The target is a ParB N-terminal domain-containing protein.

Target sequence: MTARVVDGKPWTGRMRTAALRRGLVRPAEFSTWIGARRYHERHGRDRQVLEKLRASIPRDGIREPLLLGVRATDRLVFVFEGHHRAVIALELGVRSFPFQWFWDPDVKVVEHEPFPHHALGPDGQDWLCHQEARS

Starting binder sequence: HKEELEKVLEKAKELVRKGPLSEVISKYAYAKVKKQMEKIVPLEDPDAKKFIDDFKDEFKKVLKQGSKEKMIAFLEKNTNLHYERIVKPREQ

Modelled complex:
Amino acid sequence: MTARVVDGKPWTGRMRTAALRRGLVRPAEFSTWIGARRYHERHGRDRQVLEKLRASIPRDGIREPLLLGVRATDRLVFVFEGHHRAVIALELGVRSFPFQWFWDPDVKVVEHEPFPHHALGPDGQDWLCHQEARS
Amino acid sequence: HKEELEKVLEKAKELVRKGPLSEVISKYAYAKVKKQMEKIVPLEDPDAKKFIDDFKDEFKKVLKQGSKEKMIAFLEKNTNLHYERIVKPREQ
């Protein structure tokens, strides 16, 4: 592990939901976001979670950060936790979501280090919600 | 499949053990174990789906307790149960 959690406060960023739609951030447990949505709609418990999020997200936004993994070998980015929230963010057109991240697989978990925006391509910073860089 | 689960479990436990309890480290450890469980017996199987749902619920409770020892025990317990209840019967 090349970095340590010193104060227990992990780095948290915000990412444009369009990064999910453009295929820059993929589901870890599903082949596609469309497949993830269909899976969750089929299973009664998952459907109930989606319905709760449909009700709360327009009012409160997405409050719990998604967990992203960046695969160190090829810089592919995956959602490891938060598939329900991602599905609803896409469905409702939510502008952005909060996230935490780590290096995947057998690489170090780096909680205080900023997200490596180059994983989202040469213009990767544009997908992060830093308002001065919006185009 | 037992060796695959044990390998992922040991890596997950070591990650949690190495440092102070961390929400990100704990979520990563949990997600890696869960991903291996789903790889071995896909969620189309209703018993596997039920197990994973219960595993997720318990994870949320254990995470809030803020104890490395409880997180490690949780991962070990559920990995062993997954093998015994979900994987082993299907290898017959």

All structures and binding outcomes described here are computed, and none is an experimental measurement.

## Step 1

The binder variant p.Asp53Leu/p.Lys56Arg is predicted to bind far less tightly than the starting design, the initial running best. In helix 3 of the binder, Asp53 rests against target Arg45 with a backbone hydrogen bond, close to the like-charged target Asp46, while Lys56 only grazes target His84. The variant cannot be placed reliably on the target, so its contacts offer no explanation. Neither swap is kept.

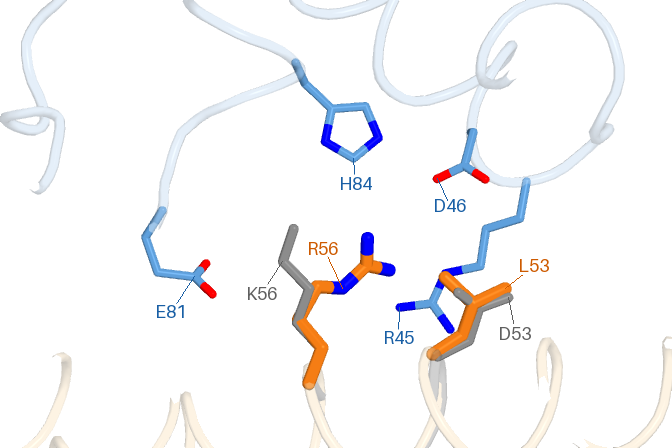
Swaps p.Asp53Leu and p.Lys56Arg overlaid on the earlier pose, with old side chains in gray, new ones in orange and target Arg45, Asp46, Glu81 and His84 in blue. Each close-up shows one of several predicted models, with close polar atoms joined by dashes; the description keeps to bonds found in a majority of the models.

## Step 2

The pair p.Lys32Thr/p.Asp54Tyr leaves the binder's predicted potency about the same. Threonine gives up the salt bridge between Lys32, in helix 2, and target Asp104. Tyrosine loses the faint contact of Asp54, in helix 3, with target Arg45. Neither new residue engages the target consistently, which suggests that both old contacts are dispensable. The running best is unchanged.

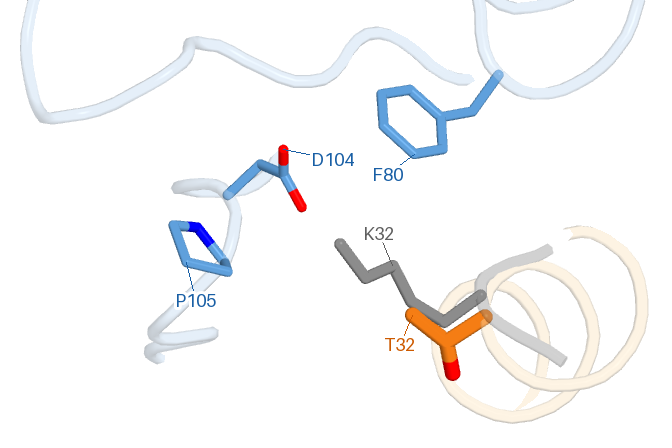
Swap p.Lys32Thr beside target Phe80, Asp104 and Pro105.

## Step 3

Computed affinity following p.Lys34Arg/p.Asp53Tyr decreases sharply relative to the running best. Binder Lys34, in helix 2, forms salt bridges with target Glu29 and Glu81, and binder Asp53 lies against target Arg45. Arginine preserves the charge, yet no dependable binding mode emerges. Either larger side chain might fit poorly, and both are discarded.

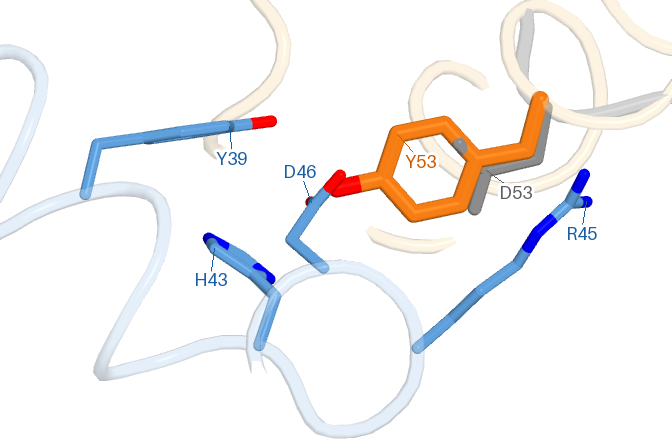
Swap p.Asp53Tyr overlaid on the earlier pose, with target Tyr39, His43, Arg45 and Asp46.

## Step 4

With p.Lys32Met/p.Lys35Arg, modelled binding holds roughly steady. In helix 2, Met32 loses the salt bridge to target Asp104, while Arg35 leans on target Phe80 where Lys35 had only brushed target Ala28. The bridge again appears expendable, although the new contact could be offsetting its loss. The starting design remains the running best.

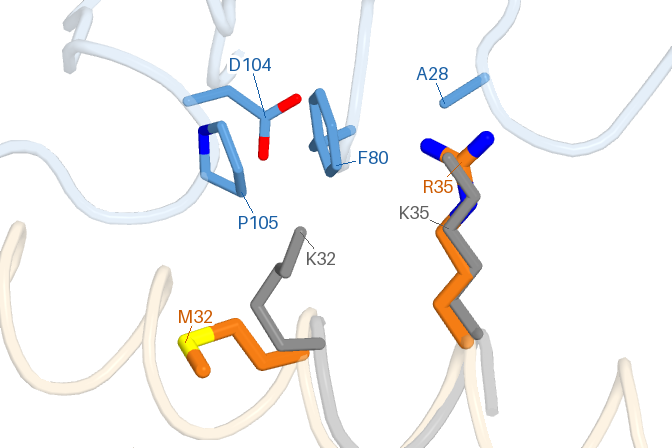
Swaps p.Lys35Arg and p.Lys32Met near target Ala28, Phe80, Asp104 and Pro105.

## Step 5

The p.Lys27Glu/p.Asp57His variant shows much poorer predicted binding. Binder Lys27, in helix 2, sits loosely by target Glu64, Pro65, Leu67 and Gln100, and Asp57, in helix 3, forms a salt bridge with target Arg45. The variant's placement is uncertain, but repulsion from Glu64 and loss of the bridge are both plausible costs. The pair is dropped.

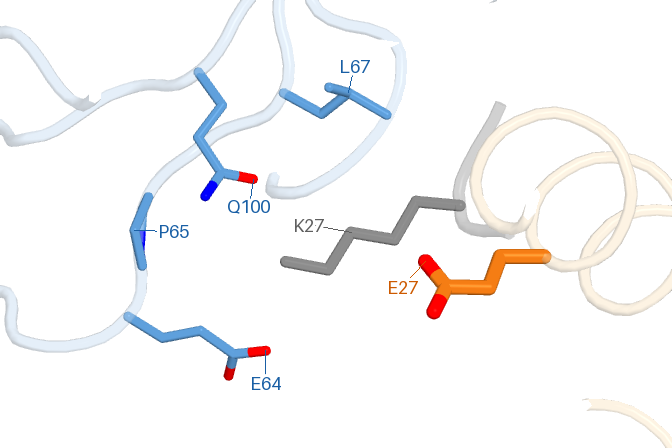
Swap p.Lys27Glu with target Glu64, Pro65, Leu67 and Gln100.

## Step 6

The combination p.Glu23Phe/p.Asp57Ile is predicted to be a strongly affinity-reducing change. Binder Glu23, in helix 2, hydrogen-bonds to target Gln100, and binder Asp57 pairs with target Arg45. Hydrophobic side chains can reproduce neither polar interaction, which may be why no well-defined complex is obtained. The running best stands.

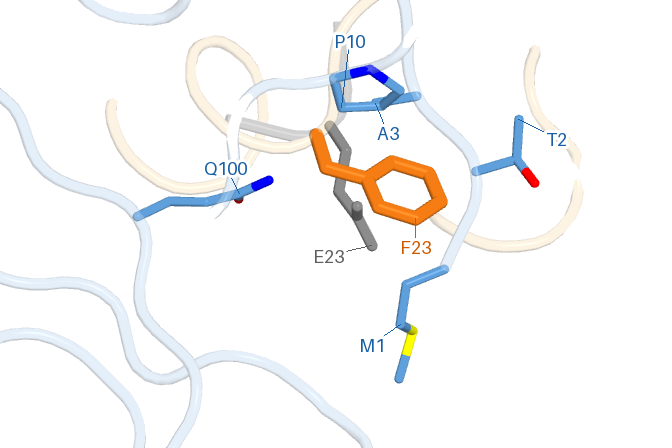
Swap p.Glu23Phe near target Thr2, Pro10 and Gln100.

## Step 7

The p.Val24Phe/p.Ile25Glu variant is expected to bind about as well as the running best. In helix 2, Val24 contacts target Pro10, Gln100, Phe102 and Val109, of which Phe24 retains Pro10 and Gln100. Glu25 loses the packing of Ile25 against target Val109 and merely skims target Val5. The binder also shifts, bringing its Lys35 to target Phe80 and Asp104 and its Glu38 against target Glu29. Gains and losses may cancel, and the pair is not carried forward.

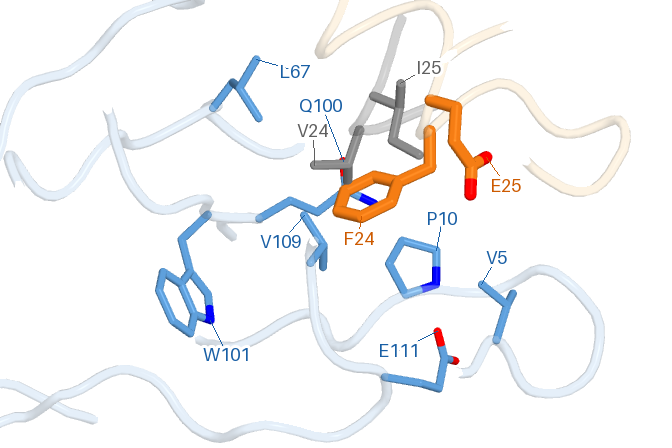
Swaps p.Val24Phe and p.Ile25Glu among target Val5, Pro10, Gln100 and Val109.

## Step 8

The pair p.Lys34Asn/p.Leu43Lys renders the binder far less potent in the prediction. A short, neutral asparagine cannot replace the salt bridges from Lys34 to target Glu29 and Glu81. Lysine puts a charge where Leu43, in a binder loop, lies against target Tyr39. Either change could be harmful, but the variant's geometry is unresolved. Neither is retained.

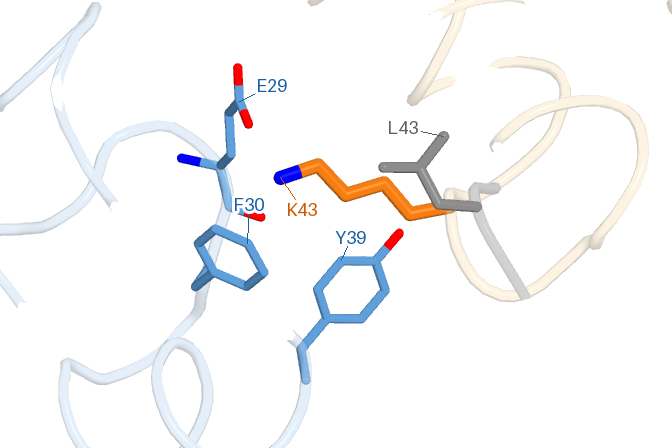
Swap p.Leu43Lys overlaid on the earlier pose, with target Glu29, Phe30 and Tyr39.

## Step 9

Predicted affinity following p.Ile25Met/p.Asp53Glu falls far below that of the running best. Binder Ile25 contacts target Val109, and binder Asp53 contacts target Arg45. Both swaps are conservative, yet the variant has no reliable docking position and is set aside. Side-chain length or shape may matter at one or both sites.

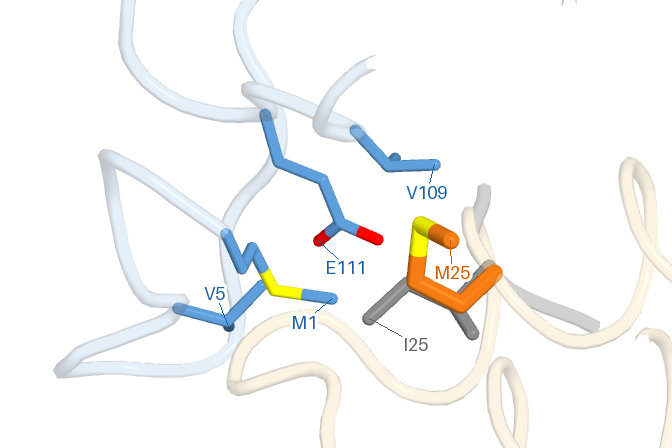
Swap p.Ile25Met overlaid on the earlier pose, with target Val5, Val109 and Glu111.

## Step 10

With p.Lys11Arg/p.Lys27Ser, modelled binding drops. Binder Lys11, in helix 1, has no persistent target contact, and binder Lys27 only lightly meets the patch around target Glu64. These sparse contacts and the variant's uncertain placement leave the decline unexplained. The starting design is still the running best.

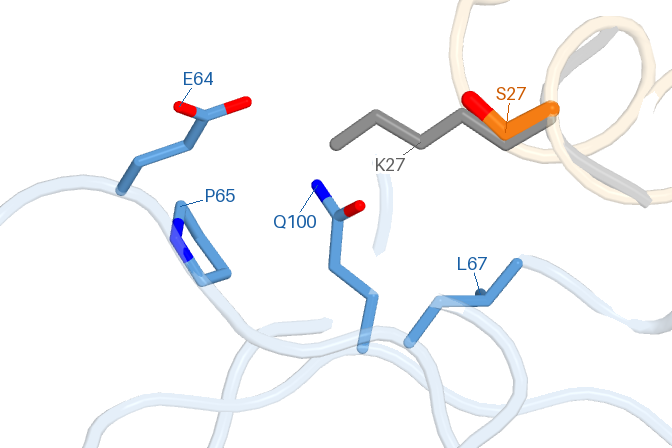
Swap p.Lys27Ser overlaid on the earlier pose, with target Glu64, Pro65, Leu67 and Gln100.

## Step 11

The p.Val24Phe/p.Tyr28Ile variant shows much better predicted binding. In helix 2, Tyr28 had rested on target Phe102 and hydrogen-bonded to the backbone of target Pro105. Ile28 gives up that bond and nestles among target Leu67, Phe102 and Val107, while binder Phe24 meets target Pro10, Leu67 and Gln100. The binder shifts, so that its Leu15 and Lys32 reach target Val107 and Lys32 bonds to the Pro105 backbone.

A branched aliphatic residue may suit this hydrophobic patch better than tyrosine. Phe24 brings no net gain in step 7, which points to Ile28 or the combination, although neither swap is tested alone. This variant becomes the running best.

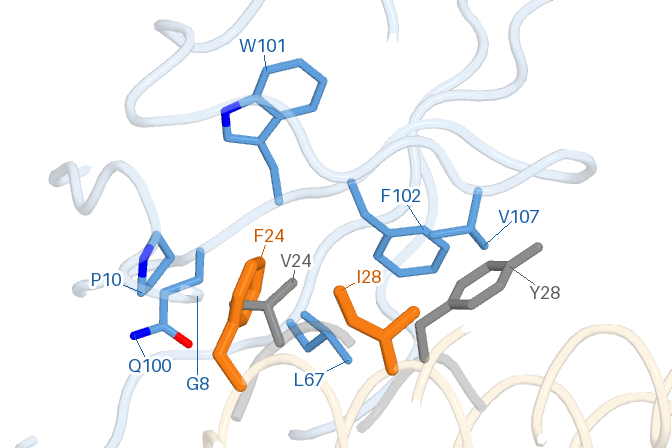
Swaps p.Val24Phe and p.Tyr28Ile among target Pro10, Leu67, Gln100, Phe102 and Val107.

## Step 12

The combination p.Lys32Ala/p.Glu38Ile is computed to be a strongly affinity-enhancing change. In helix 2, Ala32 stays against target Val107 but forfeits the lysine's bonds to target Asp104 and Pro105. Ile38 lies against target Glu29 as Glu38 did, without its like charge. Relief of that repulsion is a plausible benefit, though the swaps cannot be separated.

Elsewhere, binder Lys11 gains contact with target Asp106 and Val107, and binder Leu43 with target Phe30. Binder Leu15 and Ile28 leave target Val107, and binder Phe24 leaves target Leu67. Both swaps join the running best.

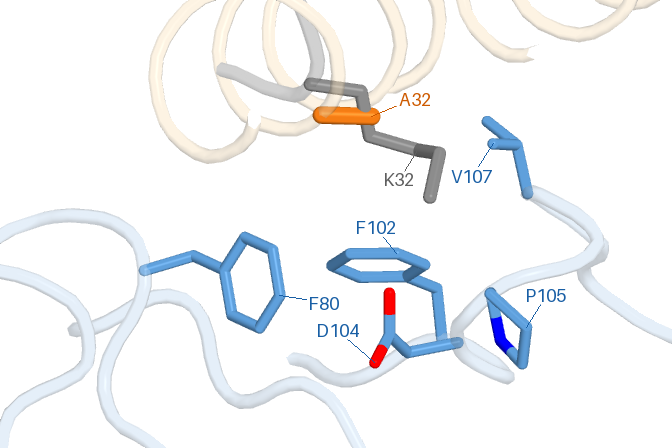
Swap p.Lys32Ala beside target Asp104, Pro105 and Val107.

## Step 13

The p.Leu15Tyr/p.Tyr30Lys variant is predicted to bind less tightly than the running best. In helix 1, Leu15 hardly reaches target Val107, whereas Tyr15 lies along target Val107, Lys108 and Val109 and hydrogen-bonds to the Val109 backbone. In helix 2, Lys30 replaces the tyrosine's packing against target Glu81 with a salt bridge. These apparently favorable contacts do not explain the decline, and the pair is dropped.

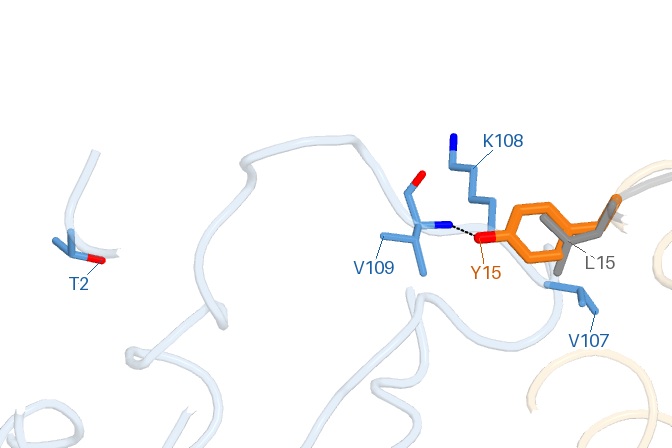
Swap p.Leu15Tyr with target Val107, Lys108 and Val109.

## Step 14

The pair p.Lys34Leu/p.Asp53Ser greatly lowers the binder's predicted potency. Binder Leu34 loses the salt bridges to target Glu29 and Glu81, while binder Ser53 exchanges packing against target Arg45 for a hydrogen bond. Binder Lys35 now meets target Ala28, and binder Lys56 pairs with target Glu29. These gains seem insufficient to replace the lost interactions, and neither swap is kept.

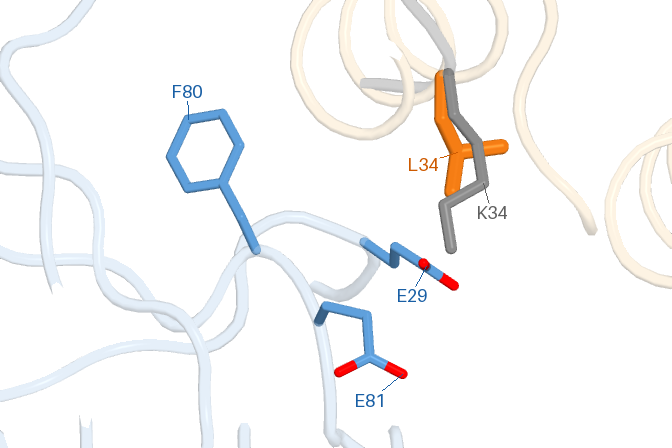
Swap p.Lys34Leu with target Glu29, Phe80 and Glu81.

## Step 15

Computed affinity following p.Ala31Gln/p.Ala32Met decreases steeply from the running best. In helix 2, Ala31 fits against target Phe80 and Glu81, but Gln31 keeps only Phe80. Met32 still touches target Val107. Binder Leu15, Phe24 and Ile28 regain the contacts lost in step 12, while binder Lys11 leaves target Asp106 and Val107, and binder Lys34 loses its bridge to Glu81. Added bulk at either site may unseat the helix, and both alanines stay.

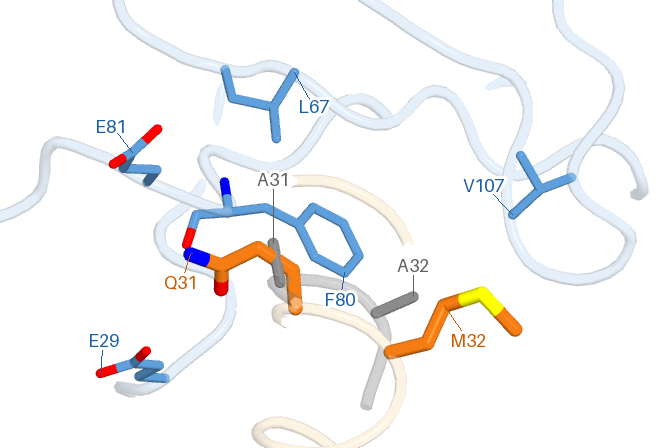
Swaps p.Ala31Gln and p.Ala32Met near target Phe80, Glu81 and Val107.

## Step 16

With p.Ala31His/p.Ile38Leu, modelled binding weakens. Binder His31 keeps the packing against target Phe80 and Glu81 and adds hydrogen bonds to both, while binder Leu38 still contacts target Glu29. Binder Lys11 again leaves target Asp106 and Val107, and hydrophobic contacts around target Leu67, Val107 and Val109 rearrange. Accommodating these swaps may cost more than the new bonds return. The running best is unchanged.

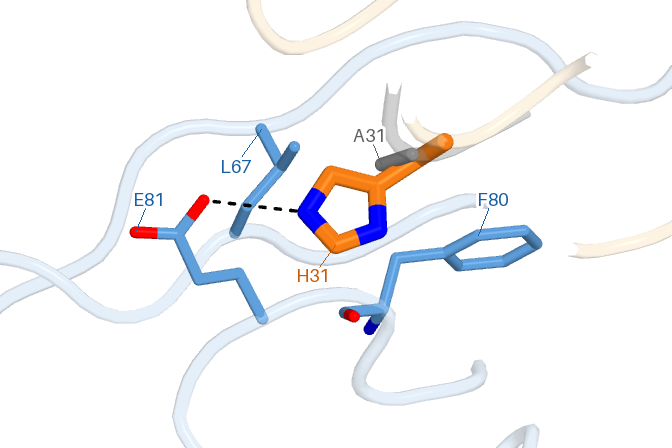
Swap p.Ala31His with target Leu67, Phe80 and Glu81.

## Step 17

The p.Ala31Phe/p.Lys49His variant shows far poorer predicted binding. Binder Phe31 extends its packing to target Leu67. In helix 3, His49 remains against target Tyr39 and His43 and hydrogen-bonds to Tyr39, but lacks the lysine's salt bridge to target Asp46. Binder Lys34 loses its bridge to target Glu81, and binder Leu43 its backbone bond to Tyr39. Target Arg45 gains a bridge to binder Asp53 but lies near the like-charged binder Lys56. Crowding and lost charge pairing may both contribute, and the pair is discarded.

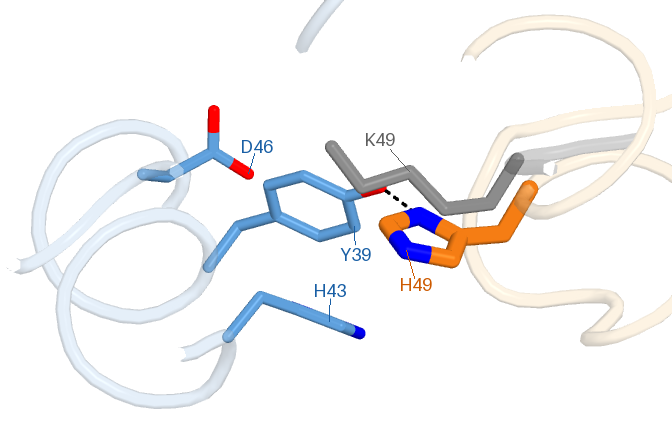
Swap p.Lys49His with target Tyr39, His43 and Asp46.

## Final design and target preferences

The best design overall comes from step 12 and carries p.Val24Phe, p.Tyr28Ile, p.Lys32Ala and p.Glu38Ile. It is predicted to bind far better than the starting design, with a confidently modelled interface.

Final binder sequence: HKEELEKVLEKAKELVRKGPLSEFISKIAYAAVKKQMIKIVPLEDPDAKKFIDDFKDEFKKVLKQGSKEKMIAFLEKNTNLHYERIVKPREQ

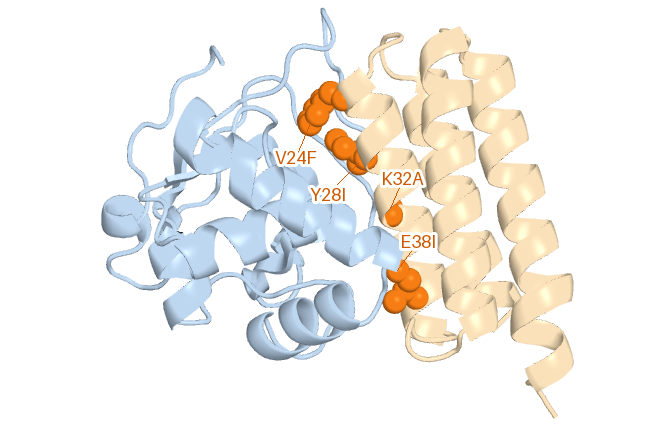
The whole final complex, with the target in pale blue, the binder in pale orange and side chains that differ from the start as orange spheres.

The predictions favor a binder whose helix 2 combines fitted hydrophobic side chains with complementary charges. Because every variant carries paired swaps, preferences at single positions are inferences. The favored set places an aromatic Phe24 against target Pro10, Gln100 and Val109, an aliphatic Ile28 against target Leu67 and Phe102, and an uncharged Ile38 beside target Glu29. Small residues lie between them, with Ala31 on target Phe80 and Glu81 and Ala32 on target Val107.

Around this core, the predictions favor keeping binder Lys34 between target Glu29 and Glu81, Lys27 by target Glu64 and Lys49 by target Asp46. They also favor a hydrophobic Leu43 against target Phe30 and Tyr39, and short acidic residues at binder positions 53 and 57 beside target Arg45.

The changes to avoid are enlarging binder residue 31, replacing its Lys34, Asp53 or Asp57, and leaving an acid next to target Glu29. Extra contacts alone are a poor guide, since several variants that add them are predicted to bind less well.